Biochemist: The target is the bacterial ribonuclease VapC: MTYLLDSNVCIRLINNSSLVVTNRLASLQPEDIVISTITLLELYYGAYRSIQLERNLAILQRFFSQFNIIHLDSAAAVIAGRLRAELAASGTPIGPYDVQIAAIAMANNLILVTHNTREFGRVNGLQIEDWEEES

The starting nanobody is: QVQLQESGGGLVQPGGSLRLSCAASGGTLSSGIMSWVRQAPGEGREWVSSITGGSGLTFYADSVKGRFTIARDNVKNTLYLLMDSLKSDDTAVYYCAKHGFLDDDWDNWHWGQGTQVTVSS

The predicted pose of the binder on its target:
Amino acid sequence: MTYLLDSNVCIRLINNSSLVVTNRLASLQPEDIVISTITLLELYYGAYRSIQLERNLAILQRFFSQFNIIHLDSAAAVIAGRLRAELAASGTPIGPYDVQIAAIAMANNLILVTHNTREFGRVNGLQIEDWEEES
Amino acid sequence: QVQLQESGGGLVQPGGSLRLSCAASGGTLSSGIMSWVRQAPGEGREWVSSITGGSGLTFYADSVKGRFTIARDNVKNTLYLLMDSLKSDDTAVYYCAKHGFLDDDWDNWHWGQGTQVTVSS
């Protein structure tokens, strides 16, 4: 099984602020974990707007070097377009970055690890785990 | 909430060494980021060094790199700053703090009371 981590899960791992999340990661192999370039975008945005830029860049570089990075390719982009249209038609839109993360997970048969289950739960066919609930 | 208490400051001559300690209670040093921040008279706060909770990665400001060492002892729940080759412009109140990754709001940080380091010139 391969897991895609969202940005907040990555922050909890960097902070070691959730024992449940840390222990779940420790039970997995590095190849079982992927991080999308959308998460890279979000966390590097945080670092570049931060006062402690060089420290935060170094932390992210060390953190991301542990995992495989997955991209929004054309197959995922097709799924993202469909998801956006479906969610708009049903009156339950989610954020544009969240649509892309969901599409990457669906295109690659990944389980999305997120605590934002209310928004991502709106996406039909998306496999979700919340590691911050009892599992 | 974590409570932090610094100690080990004092008066030292240029080129000298000091070890600062930061004892923690009511919380752990193994989560979040632990930092040393200093404030010279009439100046703003200046970040000095950090150590990450779980992984123990260490980071230093350019002004102290090669001279200062941050360390953590989880058994004693104590953070250290080993300062070598001290210079007069290292004179400041040194604070330890606990905070989250990407949290730049000083008001969200958990601060100690500070310890004075004076390097006589």

Structural biologist: All the structures and binding effects here are computed, with none measured experimentally.

Biochemist: Numbering each chain sequentially, the first binder mutant has S to P at position 30 and G to P at 100. The S30 backbone hydrogen-bonds to target N16, and G100 grazes target N15. Quick sanity check: gain, loss, or wash?

Structural biologist: A large predicted loss, so the starting design remains the baseline. No reliable pose emerges. Proline restricts the backbone and removes its amide hydrogen, so either substitution might distort its loop.

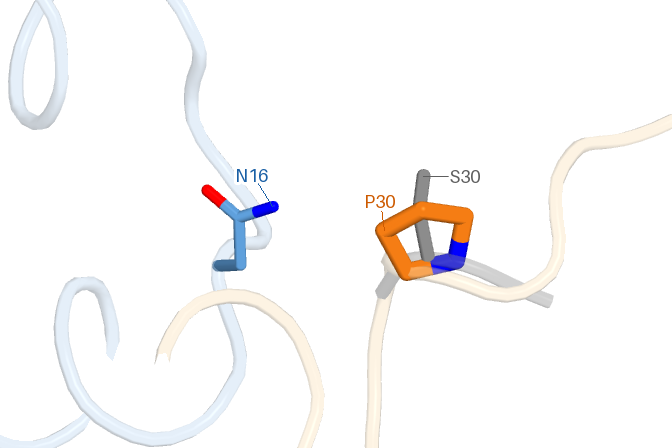
S to P at position 30 beside target N16, with the old side chain gray, the new one orange and the target blue. These views use one predicted model apiece and draw its polar contacts as dashes; the text goes by what most predictions agree on, which may be fewer bonds.

Biochemist: Next come S to N at position 30, beside target N16, and W to P at 106, which has no steady contact. Weaker or stronger?

Structural biologist: Stronger, as modelled, and this becomes the baseline. N30 keeps the backbone bond, P106 takes over from binder D104 in packing against target I51, and binder H99 gains a hydrogen bond to target R55. Proline may steady CDR3, though neither substitution is tested alone.

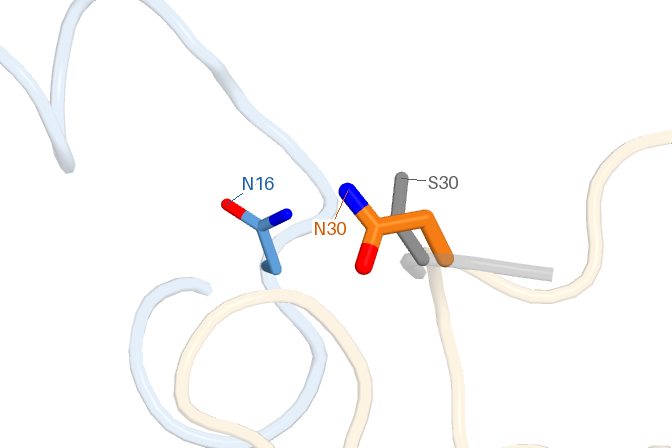
S to N at position 30, with target N16.

Biochemist: Now G to Y at position 32, G to S at 53 and G to I at 54. G32 bonds backbone to backbone with target N15; the other glycines skim target N16, and G53 also I14. Does this weaken or strengthen the association?

Structural biologist: It is predicted to strengthen it, and all three carry forward. Y32 keeps the backbone bond and rests against target N15 and S17, S53 hydrogen-bonds to the target's I14 backbone, and I54 meets target N16. The side chains plausibly fill space the glycines left empty, but their contributions can't be separated.

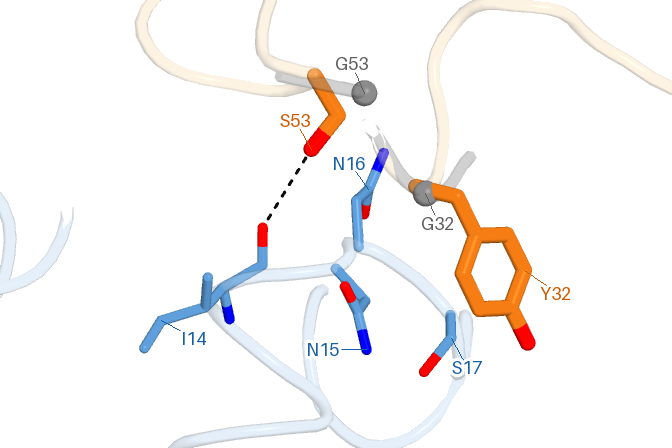
G to Y at position 32 and G to S at 53, with target I14 through S17.

Biochemist: Binder N30 and I54 both contact target N16. F101 sits against target I14, N56, I59 and L60, its backbone bonded to N15. So if I introduce N to Y at position 30, I to L at 54 and F to N at 101, does binding go down?

Structural biologist: Yes, predicted binding drops sharply, and the baseline stays. There is no trustworthy pose to inspect. I suspect the small, polar asparagine suits that hydrophobic patch poorly, although the other substitutions could contribute.

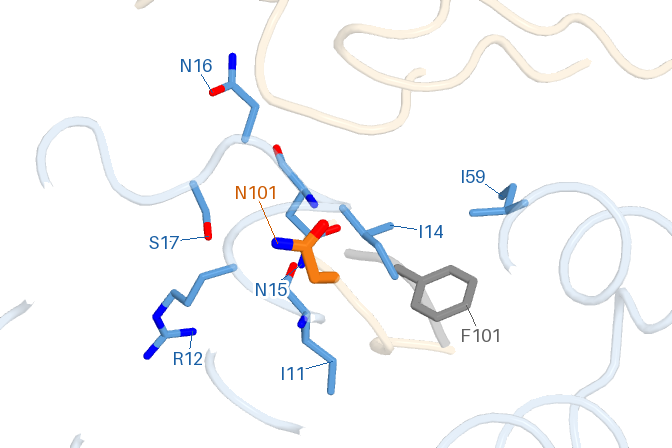
F to N at position 101, laid onto the earlier pose near target I14, N15 and I59.

Biochemist: Take S to Q at position 35, F to W at 59 and F to S at 101. S35 brushes target R55, F59 lies against target R55, A58 and I59, and F101 covers the hydrophobic patch. Is this expected to enhance or reduce affinity?

Structural biologist: Expected to reduce it greatly, so it is dropped. The binder can't be placed with confidence. Serine could leave the patch uncovered, or the two larger side chains could crowd the target's helix.

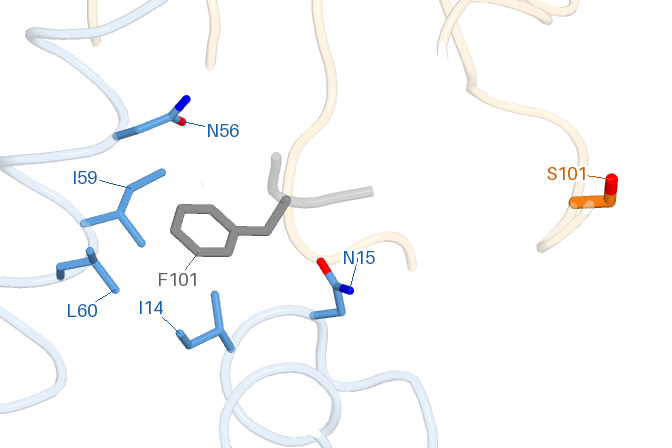
F to S at position 101, laid onto the earlier pose near target I14, N56, I59 and L60.

Biochemist: F to S at position 101 returns, now with T to W at 52. Both original residues touch target I59. Gain, loss, or wash?

Structural biologist: A heavy computed loss, leaving the baseline unchanged. Again the pose is unresolved. Tryptophan at 52 apparently can't make up for the missing ring at 101, and may itself be too bulky.

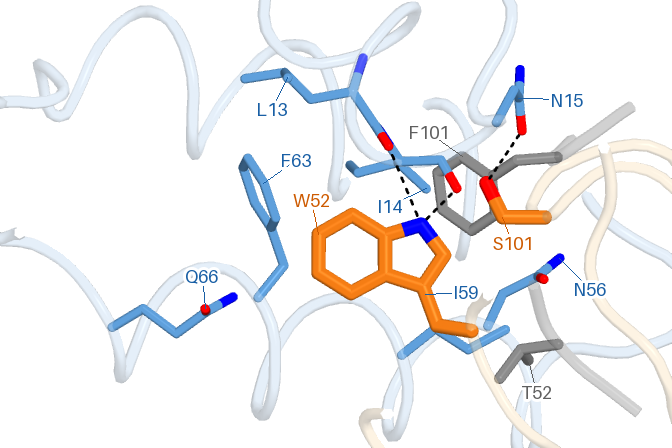
F to S at position 101 and T to W at 52, with target I14, I59 and F63.

Biochemist: What about S to D at position 55 alone? That serine only just reaches target R62. Weaker or stronger?

Structural biologist: Stronger in the prediction, making this the new baseline. D55 lies against target R62 and forms a salt bridge, so pairing opposite charges is the likely benefit. Meanwhile, binder I54 shifts from target N16 to F63, and binder F59 loses contact with target I59.

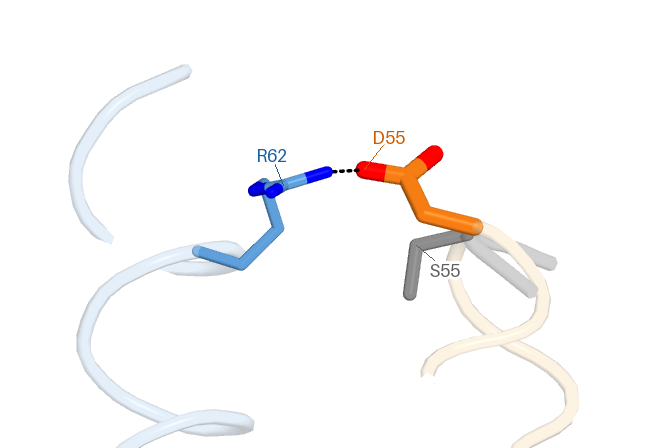
S to D at position 55, with target R62.

Biochemist: Next is F to I at position 101, replacing the ring against target I14, N56, I59 and L60. Does that weaken or strengthen the association?

Structural biologist: It weakens the modelled association, so phenylalanine stays. Isoleucine keeps the backbone bond to target N15 and the hydrophobic contacts, even adding target I11, but loses N56. Hydrophobicity alone seems insufficient; a broad, flat ring probably fits better than a branched chain.

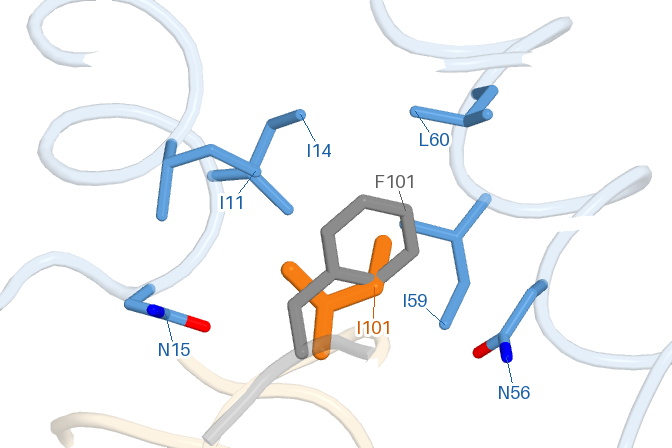
F to I at position 101, with target I11, I14, N56, I59 and L60.

Biochemist: Binder I54 touches target R62 and F63, and L102 touches target G46, A47 and N56. D104 meets target S50 and I51, bonding to the latter's backbone. If I introduce I to L at position 54, L to D at 102 and D to P at 104, does binding go down?

Structural biologist: Yes, it is predicted to fall steeply, and none is kept. L54 moves to target N16, D102 turns to target I11 and N15, and P104 retains only target S50. Binder S53 also loses its hydrogen bond. Giving up leucine's packing and the bond to target I51 could explain the drop.

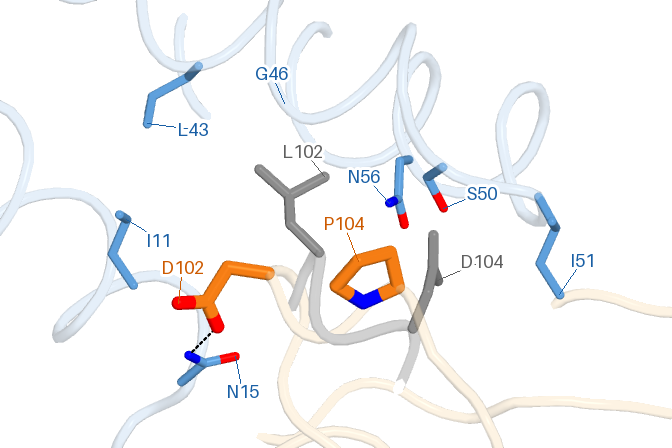
L to D at position 102 and D to P at 104, with target I11, N15, G46, S50 and I51.

Biochemist: Now F to S at position 101, on the hydrophobic patch, with D to F at 104, beside target S50 and I51. Is the pair expected to be affinity-enhancing or affinity-reducing?

Structural biologist: Expected to be strongly reducing, so the baseline holds. Without a dependable pose I can only infer why: the mutant removes both the ring at 101 and a hydrogen-bonding side chain at 104.

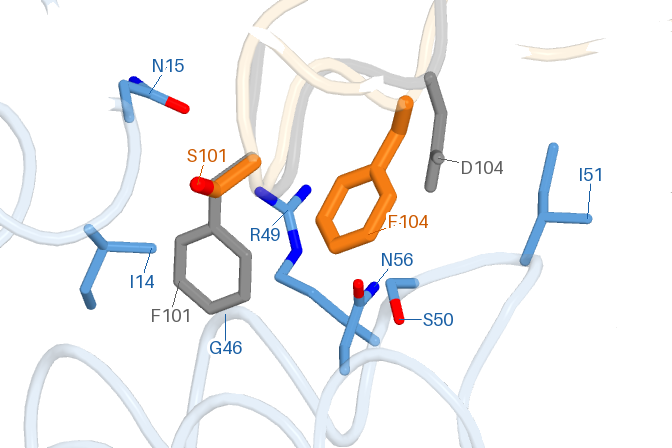
F to S at position 101 and D to F at 104, laid onto the earlier pose near target I14, S50, I51 and N56.

Biochemist: Then F to L at position 101 by itself, again replacing the ring against target I14, N56, I59 and L60. Quick check: gain, loss, or wash?

Structural biologist: A large predicted loss, so F101 remains. Leucine keeps the backbone bond and touches target I14 and I59, but no longer N56 or L60. As with isoleucine, a smaller aliphatic side chain seems unable to fill the site.

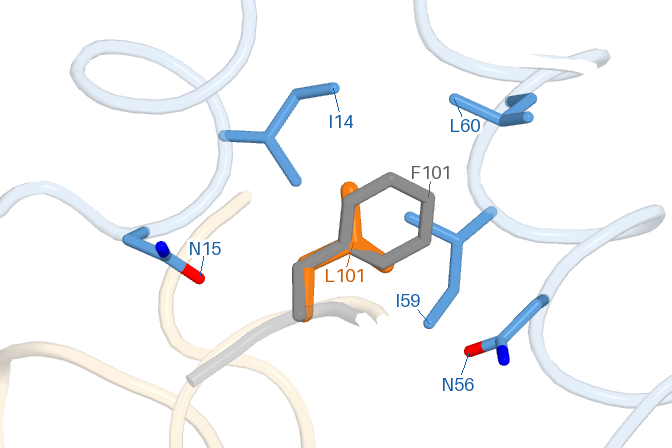
F to L at position 101, with target I14, N56, I59 and L60.

Biochemist: I to E at position 54 changes a residue lying against target R62 and F63. Is the binder weaker or stronger?

Structural biologist: Neither: predicted binding is about the same, and the baseline keeps I54. Glutamate only grazes target N16, while binder F59 regains target I59. Isoleucine's packing appears dispensable, or is offset by that recovered contact.

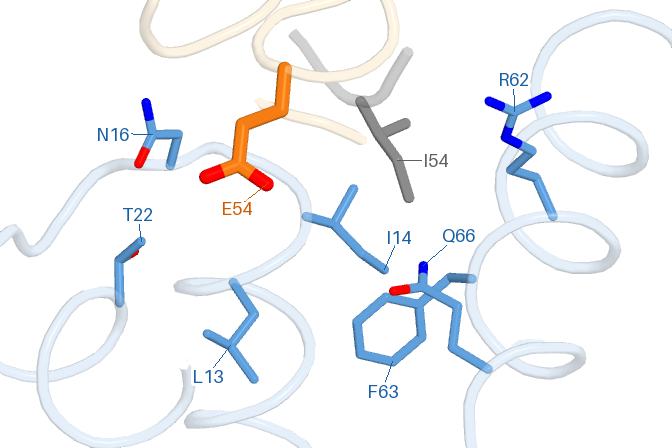
I to E at position 54, with target N16, R62 and F63.

Biochemist: Consider Y to H at position 32, D to Q at 55 and G to Y at 100. Y32 rests on target N15 and S17, D55 pairs with target R62, and G100 skims target N15. Does this mutant weaken or strengthen the association?

Structural biologist: It greatly weakens the computed association and is set aside. H32 keeps only the backbone bond, Q55 touches target R62 without a salt bridge, and Y100 leans on target N15. Lost packing and charge pairing may both matter, as may losing glycine's flexibility.

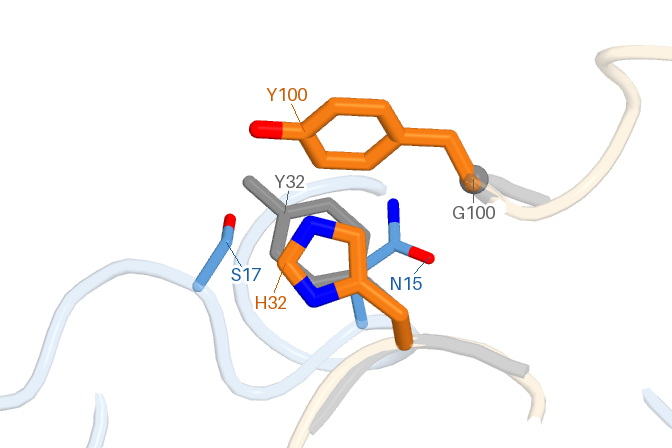
Y to H at position 32 and G to Y at 100, with target N15 and S17.

Biochemist: Binder S53 hydrogen-bonds to the target's I14 backbone. So if I introduce S to Y at position 53, does binding go down?

Structural biologist: No, it holds roughly steady in the prediction, and serine stays. Tyrosine trades that bond for packing against target N16, while binder I33 and T52 pick up target R55. The gains and losses plausibly cancel.

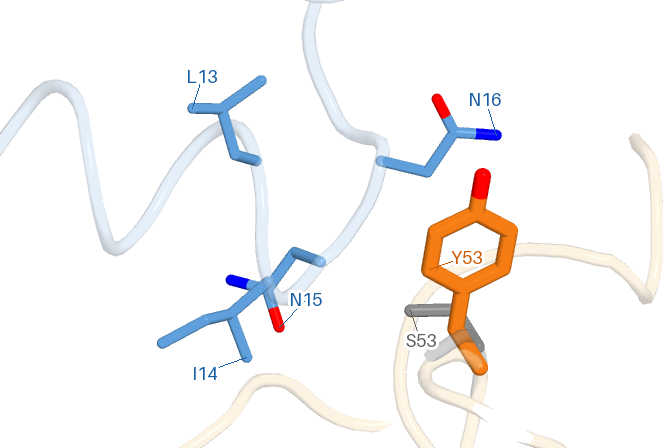
S to Y at position 53, with target L13 through N16.

Biochemist: How about Y to T at position 32, T to F at 52 and L to Q at 102? Y32 contacts target N15 and S17, T52 target I59, and L102 target G46, A47 and N56. Is that expected to enhance or reduce affinity?

Structural biologist: Expected to reduce it severely, so the baseline stands. No convincing pose is available to explain it. Lost aromatic packing, crowding at 52 and a polar group replacing leucine are all possible causes.

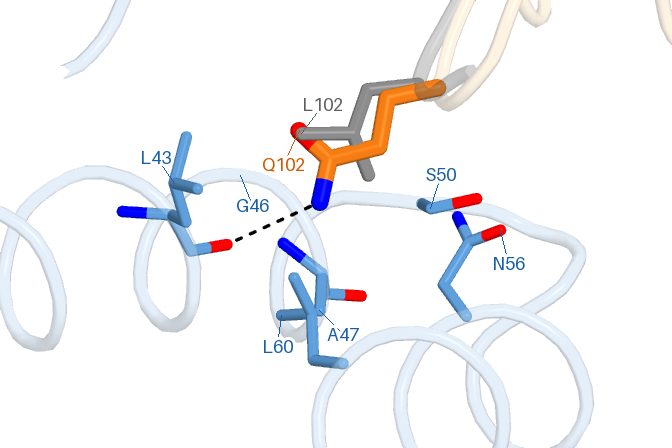
L to Q at position 102, with target G46, A47 and N56.

Biochemist: Which design comes out best overall?

Structural biologist: The one carrying N30, Y32, S53, I54, D55 and P106. It is predicted to bind far better than the start, with a confidently modelled interface: QVQLQESGGGLVQPGGSLRLSCAASGGTLNSYIMSWVRQAPGEGREWVSSITSIDGLTFYADSVKGRFTIARDNVKNTLYLLMDSLKSDDTAVYYCAKHGFLDDDPDNWHWGQGTQVTVSS

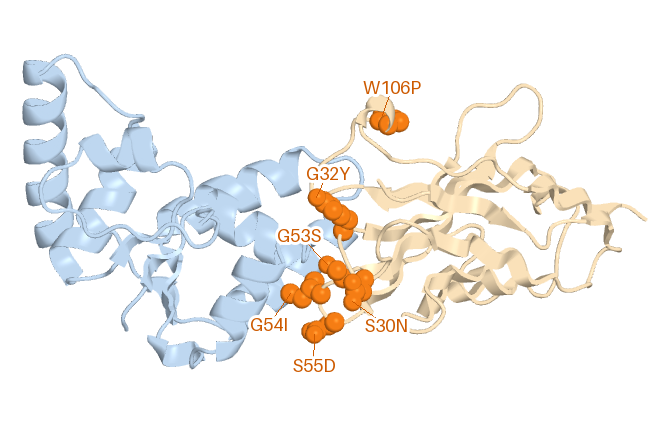
The final complex, with the target pale blue, the binder pale orange and side chains that differ from the start as orange spheres.

Biochemist: So what does this target want from a binder?

Structural biologist: The predictions most clearly favor phenylalanine at binder position 101, against target I14, N56, I59 and L60, and aspartate at 55, opposite target R62. Single substitutions support both.

They also favor leucine at 102 against target G46 and A47, aspartate at 104 bonding to the target's I51 backbone, and tyrosine at 32 along target N15 and S17. Binder T52 and F59 lie along a target helix, and the backbones at 30 and 32 hold target N16 and N15. These preferences are less certain, since those positions change only in combinations. Binder positions 53 and 54 look more tolerant, accepting tyrosine and glutamate respectively.

The main thing to avoid is shrinking F101, even to another hydrophobic residue. Mutants that make 102 polar, enlarge 52 or replace G100 are also predicted to fare much worse, though always alongside other substitutions.